Researcher: The target is the Transcriptional regulator SbtR-like C-terminal domain-containing protein from Nonomuraea solani.

Target sequence: MLGMLDELMGTATALLTADDPGVALRRFMTAGVEIFCRDRAFCEVVGRPSVQHPQVRDAIDRLCDVVETLTARAREQGAVRPELTGTDVVLLMSGIQHTAAPLLAAEPQAWRRYLELVFDGLTTRSGRVLPYPPPGRVPLTEPASR

Starting minibinder: SNELEDELEEIARDLFDAFAEMIEEAEEKFEESKEGGEDAEEEYEEDLEDIYAQMAFLFSFVFLLFAAVA

The two are predicted to dock like this:
């Protein structure tokens, strides 16, 4: 717990010095995926009773709104493709964790490869528009069954 | 930026209140079932671990977003 807070403080300091919304978004995604991958307990939070507590569910939805605003700032600067949404960002971060999870015991940094592939996909090289619309906000987990 | 910071502060306060309520509910559940002995105590400890893991995750996420929008 305390070692994790020290790392968060260092990451937050780097984010605070970023004036570029595209850099800020990418650093946020990096720090978030690192947290998701580092502690299995963090990854399990989404599927826990917190989804059942209305105030926690509301807070998660509002946090997703903040991620959308961060993403929109990157879009306004042209740092990411114009069709990218905050929901896309959250889903991609979760997807990287799930993709990397079976590898992490042997290769703790494996998630970085897939994050870099995602980063390349956040920009358009030819003006191509993605052929599928972004998803609406989707519940991140099903209610836990006992 | 100030609007997002204010929103994140409000989210943090609402999360703090929600987790305080969840801890209180876990304590009441334990008090009602502590005749169950070690089973009730083990369940209470698991409930608290789950609550604290949620707290650590969500406050870390709030903190990272706060840094990103400041």
């Amino acid at each position: 717990m305390l070692g994790m807070l020290d790392e968060l403080m260092g990451t937050a300091t780097a984010l605070l010095t970023a004036d570029d919304p595209g850099v800020a978004l990418r650093r946020f995604m990096t720090a978030g995926v690192e947290i998701f991958c580092r502690d299995r307990a963090f990854c399990e939070v989404v599927g826990r009773p917190s989804v059942q507590h209305p105030q926690v569910r509301d807070a998660i939805d509002r946090l997703c709104d903040v991620v959308e605003t961060l993403t929109a700032r990157a879009r306004e600067q042209g740092a990411v493709r114009p069709e990218l949404t905050g929901t896309d960002v959250v889903l991609l971060m979760s997807g990287i964790q799930h993709t990397a999870a079976p590898l992490l015991a042997a290769e703790p940094q494996a998630w970085r490869r897939y994050l870099e592939l995602v980063f390349d996909g956040l920009t358009t090289r030819s003006g191509r528009v993605l052929p599928y619309p972004p998803p609406g906000r989707v519940p991140l987990t099903e209610p836990a069954s006992r | 930026s100030n609007e997002l910071e204010d929103e994140l502060e409000e989210i943090a306060r609402d999360l703090f209140d929600a987790f305080a309520e969840m801890i209180e509910e876990a304590e009441e559940k334990f008090e009602e079932s502590k005749e169950g002995g070690e089973d009730a105590e083990e369940e209470y400890e698991e409930d608290l671990e789950d609550i604290y893991a949620q707290m650590a995750f969500l406050f870390s996420f709030v903190f990272l977003l706060f840094a990103a929008v400041a």

Modeller: All structures and outcomes here are computed predictions, not laboratory measurements.

Researcher: If the binder's Leu15Phe + Phe57Trp variant were made, would it lose grip on the target?

Modeller: Yes, its predicted grip loosens. On the first helix, Phe15 keeps leucine's contacts with target Val56 and Ala59 and adds Ile60 and Leu63. On the second, Trp57 retains target Phe36 and Phe42 and adds Val46. Extra contact need not mean better fit, though either substitution could be responsible.

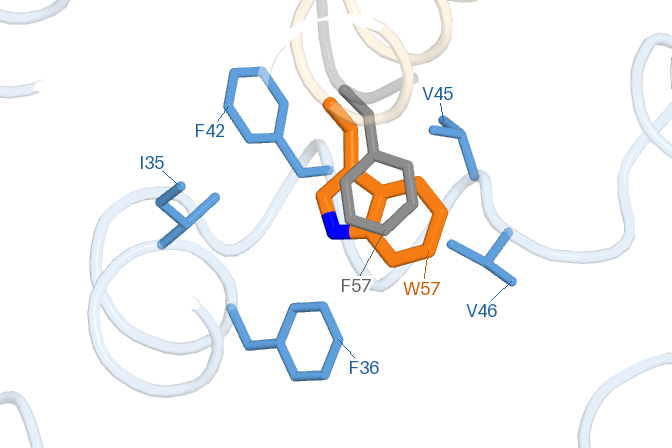
Phe57Trp near target Phe36, Phe42 and Val46, with the old side chain gray, the new one orange and target residues blue. Each close-up shows one of several predicted models, with close polar atoms joined by dashes; a bond that most other predictions lack is treated as absent in the text.

Researcher: Is binding diminished in the Leu8Phe variant?

Modeller: Yes, predicted binding is diminished. Either side chain meets target Val66, but binder Leu4 loses target Thr69 and other contacts shift. The ring may displace the first helix, and the starting design stays.

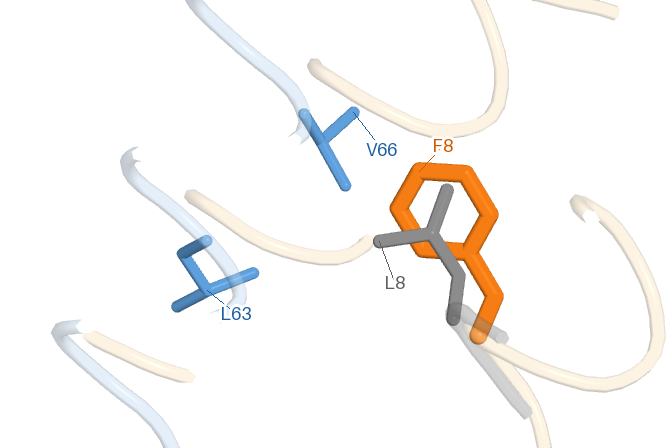
Leu8Phe beside target Leu63 and Val66.

Researcher: Would you expect Ala53Leu + Phe61Ile to loosen the hold?

Modeller: No, I expect it to tighten, and this becomes the working design. Leu53 extends alanine's contact with target Val45 to Ala41 and Phe42. Phe61 lies against target Phe28, Leu63 and Val67, whereas Ile61 only grazes Leu63. Added nonpolar contact or relief of crowding could explain the gain.

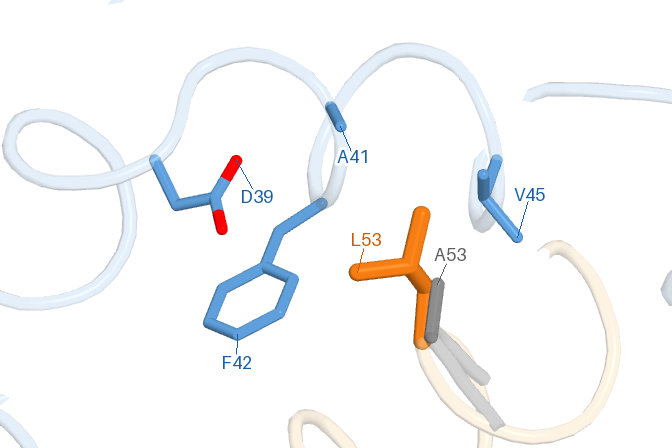
Ala53Leu near target Ala41, Phe42 and Val45.

Researcher: Would a Leu65Trp + Ala68Ser variant lose grip?

Modeller: Yes, its predicted grip loosens sharply, with no reliable placement on the target. Leu65 normally nestles among target Phe28, Leu63, Val66 and Val67, while Ala68 meets target Leu15 and Leu70. Tryptophan may be too large, or serine too polar, for this oily surface.

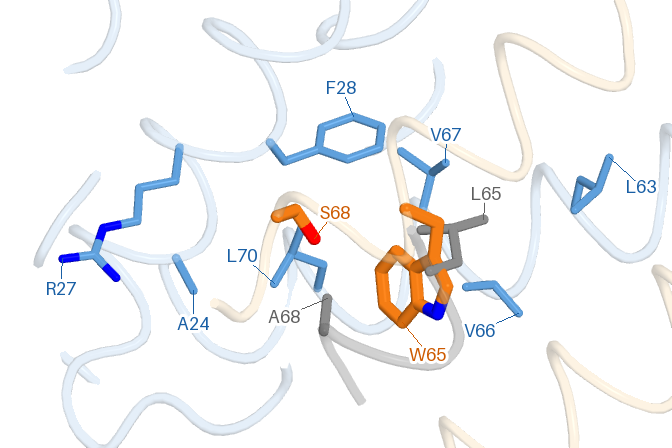
Leu65Trp + Ala68Ser with target Phe28, Leu63, Val66, Val67 and Leu70.

Researcher: Is binding diminished with Glu21His + Ala56Phe?

Modeller: No, predicted binding is about the same, so neither is kept. Glu21 brushes target His53 and Gln55, and histidine brushes only Gln55. Binder position 56 trades target Phe42 for Met1, apparently exchanging one nonpolar contact for another.

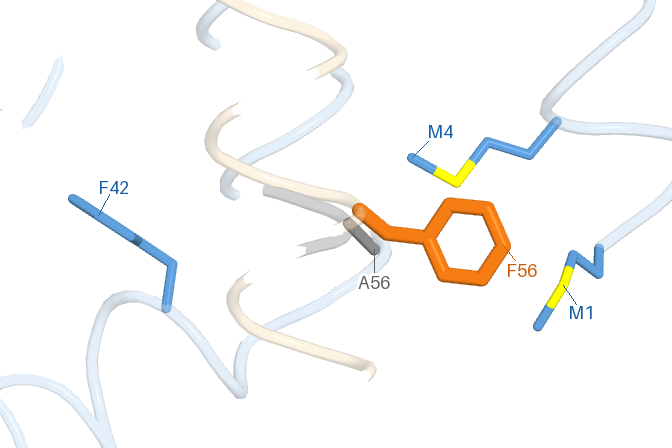
Ala56Phe with target Met1, Met4 and Phe42.

Researcher: Would you expect Glu21Gln + Leu64Phe to loosen the hold?

Modeller: Yes, it loosens in the prediction. Gln21 remains marginal, just reaching target Gln55. Phe64 keeps leucine's contacts with target Leu8, Thr11, Phe28 and Ala31 and adds Leu15 and Ile35. I suspect the ring crowds the second helix, but this trial does not isolate it.

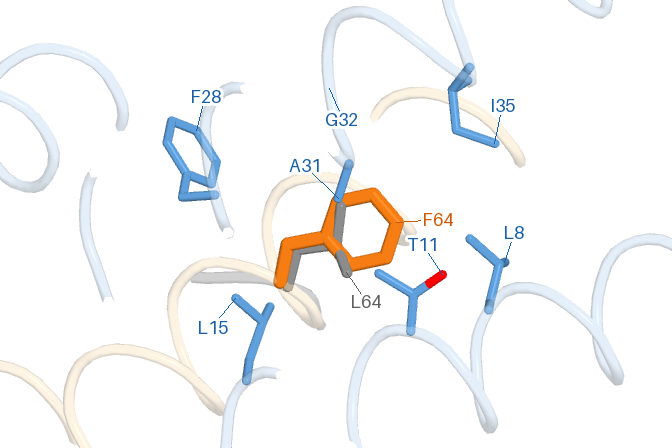
Leu64Phe among target Leu8, Thr11, Leu15, Phe28, Ala31 and Ile35.

Researcher: If Leu8Tyr were made, would the binder lose grip?

Modeller: Yes, its predicted grip is far weaker, and no dependable binding arrangement emerges. Both aromatic replacements fare worse than leucine beside target Val66, suggesting limited room. Tyrosine also brings a hydroxyl that may lack a partner.

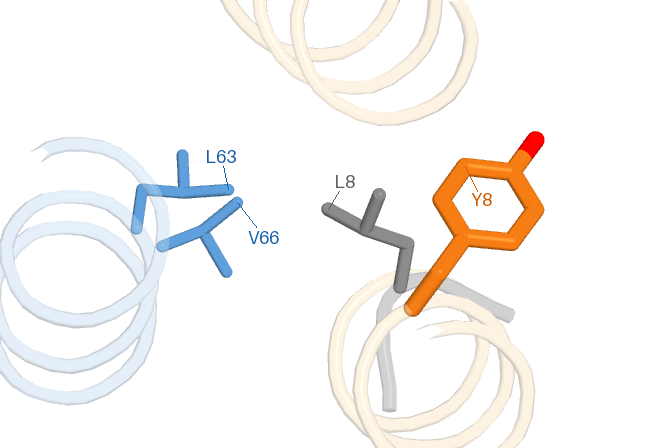
Leu8Tyr beside target Leu63 and Val66.

Researcher: Is binding diminished in the Asp17Glu variant?

Modeller: No, it is essentially undiminished in the model. Neither acid makes lasting contact with the target. Elsewhere, binder Glu10 gains a salt bridge to target Arg62 and some second-helix contacts lapse, without net benefit, so Asp17 stays.

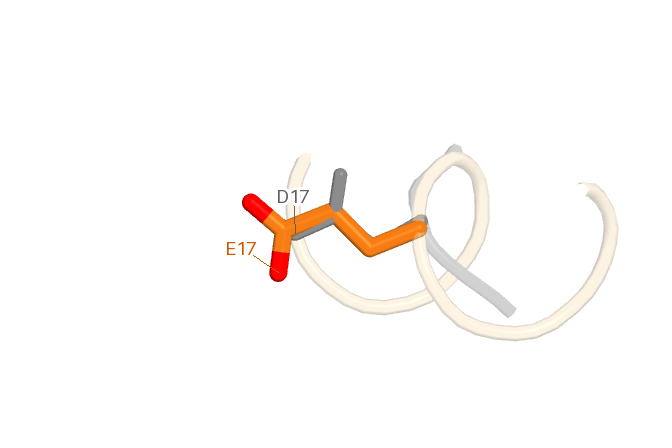
Asp17Glu, with no target residue close enough to be drawn.

Researcher: Would you expect Leu15Tyr + Leu64Tyr to loosen the hold?

Modeller: Yes, I expect a much looser hold, and the binder's position becomes uncertain. The leucines normally face largely nonpolar patches, target Val56 and Ala59 for position 15, and target Leu8, Thr11, Phe28 and Ala31 for position 64. Either may resist a bulky ring with a polar tip.

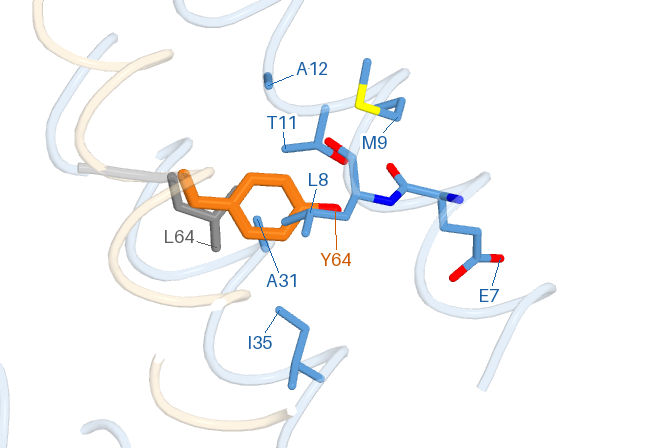
Leu64Tyr, laid onto the earlier design's pose, near target Leu8, Thr11, Ala31 and Ile35.

Researcher: Would a Gln54Asp variant lose grip?

Modeller: No, its predicted grip tightens, and it becomes the working design. Glutamine rests against target Val45 and Val51. Aspartate instead forms salt bridges with target loop residues Arg40 and Arg48 and a hydrogen bond to Ser50. Matching those positive charges is the likely benefit, even though binder Asp14 now sits near the like-charged target Asp58.

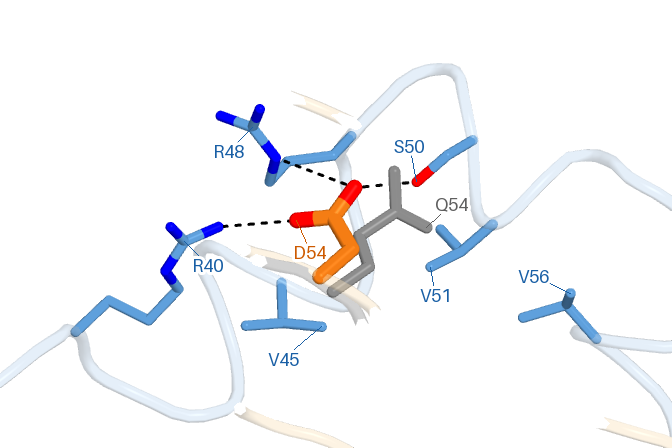
Gln54Asp with target Arg40, Val45, Arg48, Ser50 and Val51.

Researcher: Is binding diminished with Leu53Ala + Leu64Ala?

Modeller: No, predicted binding is enhanced, and both carry forward. By this stage Leu53 only skims target Arg40, while the restored alanine hydrogen-bonds to it through the backbone. Ala64 keeps target Phe28 and gives up Leu8, Thr11, Ala31 and Ile35. Binder Phe19 gains target Ser50, and binder Phe57 gains target Asp39. Smaller side chains may let the helices settle better, though neither substitution can be credited alone.

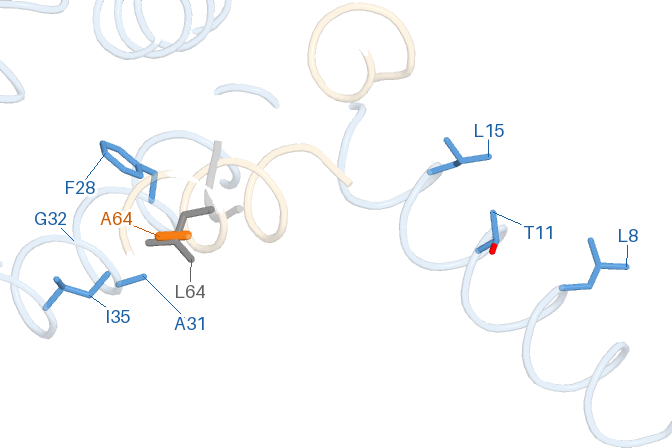
Leu64Ala with target Leu8, Thr11, Phe28, Ala31 and Ile35.

Researcher: Would you expect Asn2Gln + Phe57Thr to loosen the hold?

Modeller: Yes, the modelled hold loosens greatly. Binder position 2 has no stable contact either way. Phe57 spans target Ile35, Phe36, Asp39, Arg40 and Val45, but threonine retains only Val45, and binder Ala53 loses its hydrogen bond. Removing the ring's broad surface is the likelier cause.

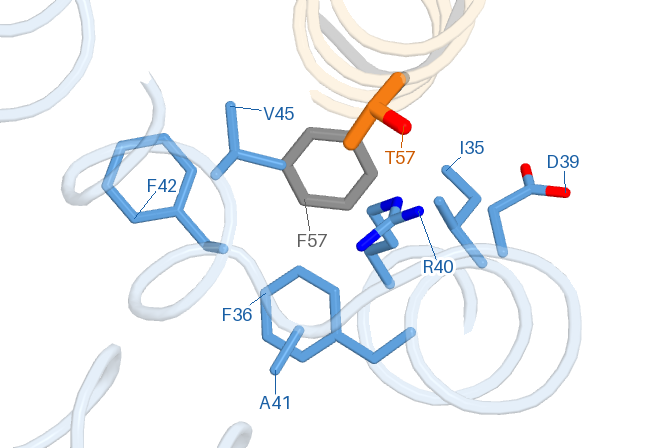
Phe57Thr with target Ile35, Phe36, Asp39, Arg40 and Val45.

Researcher: If Glu3Asp were made, would the binder lose grip?

Modeller: No, its predicted grip stays about the same, and Glu3 remains. Glutamate only just reaches target Arg73, and the shorter aspartate has no consistent partner, so there seems little to lose.

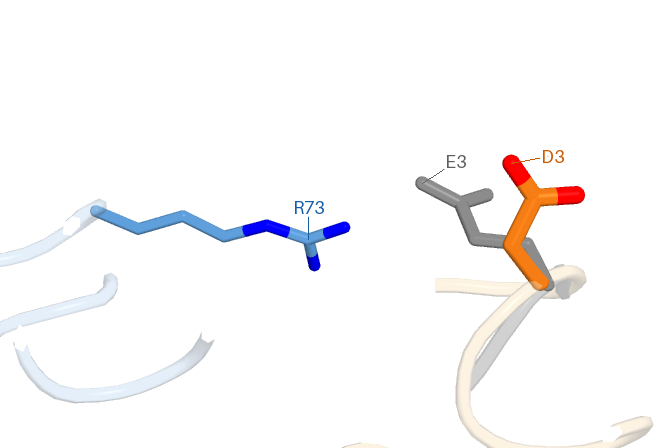
Glu3Asp near target Arg73.

Researcher: Is binding diminished with Glu7Asp + Ser60Met?

Modeller: Yes, predicted binding is greatly diminished. Asp7 loses glutamate's salt bridge to target Arg62 and merely grazes Val66. Met60 meets target Ile35, as serine does, but binder Ala53 and Asp54 lose their bonds to target Arg40. The shorter acid, the bulkier methionine or both could be at fault.

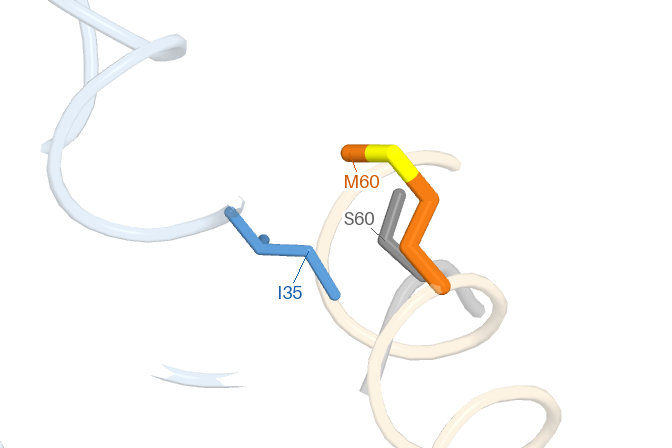
Ser60Met beside target Ile35.

Researcher: Would you expect Asp54Gln + Ile61Phe to loosen the hold?

Modeller: Yes, I expect it to loosen considerably. Gln54 forfeits both arginine salt bridges and the hydrogen bond to target Ser50. Ile61, now against target Ile35 and Phe36, gives way to a ring facing Phe28, Leu63 and Val67. The loss fits aspartate's earlier benefit, while position 61's share remains unresolved.

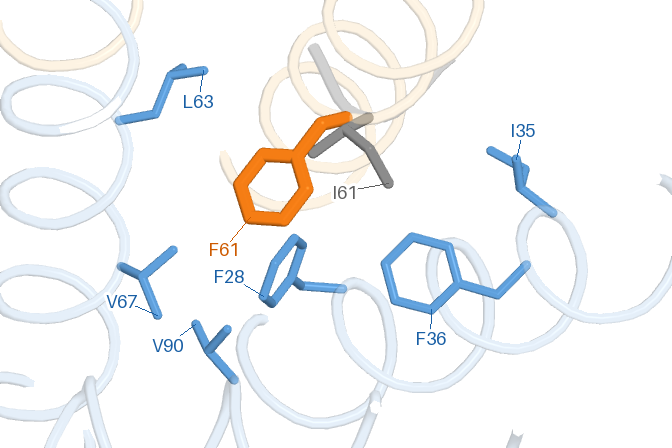
Ile61Phe with target Phe28, Ile35, Phe36, Leu63 and Val67.

Researcher: Would a Glu3Ala variant lose grip?

Modeller: No, its predicted grip is about unchanged, so it is not adopted. Alanine gives up the faint touch on target Arg73, suggesting that this charge contributes little.

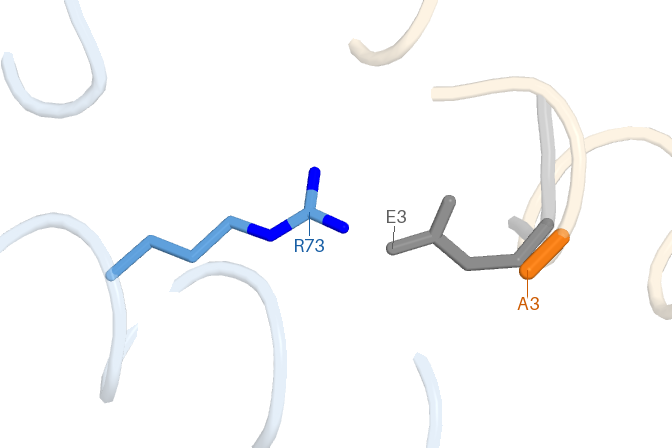
Glu3Ala near target Arg73.

Researcher: Which design comes out best?

Modeller: The one carrying Gln54Asp + Phe61Ile + Leu64Ala. Its interface is confidently modelled, and its predicted binding is far better than at the start.

Final sequence: SNELEDELEEIARDLFDAFAEMIEEAEEKFEESKEGGEDAEEEYEEDLEDIYADMAFLFSIVFALFAAVA

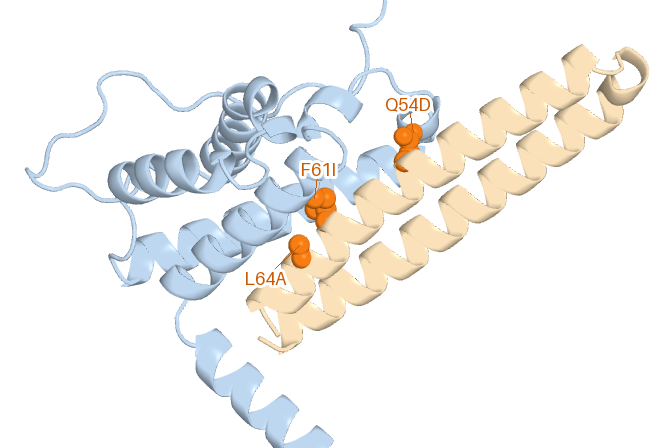
The final complex, with the target pale blue, the binder pale orange and side chains that differ from the start as orange spheres.

Researcher: What does this target want from a binder?

Modeller: The predictions favor a closely fitted nonpolar surface bordered by acids. The clearest single gain is binder Asp54, facing target Arg40, Arg48 and Ser50. Binder Asp50 also pairs with Arg48, while binder Glu7 and Asp14 pair with target Arg62.

On the first helix, they favor Leu8 against target Val66, with binder Ile11 and Leu15 around target Ala59. On the second, they favor Phe57 across target Ile35, Phe36 and Val45, Ile61 beside it, and Leu65 among target Phe28, Leu63, Val66 and Val67, with small residues at binder positions 53, 60 and 64.

Avoid phenylalanine or tyrosine at binder position 8. Paired substitutions also argue, less directly, against rings at 15, 61, 64 and 65, tryptophan or threonine at 57, and shortening Glu7. The changes tried at 3 and 17 make little predicted difference.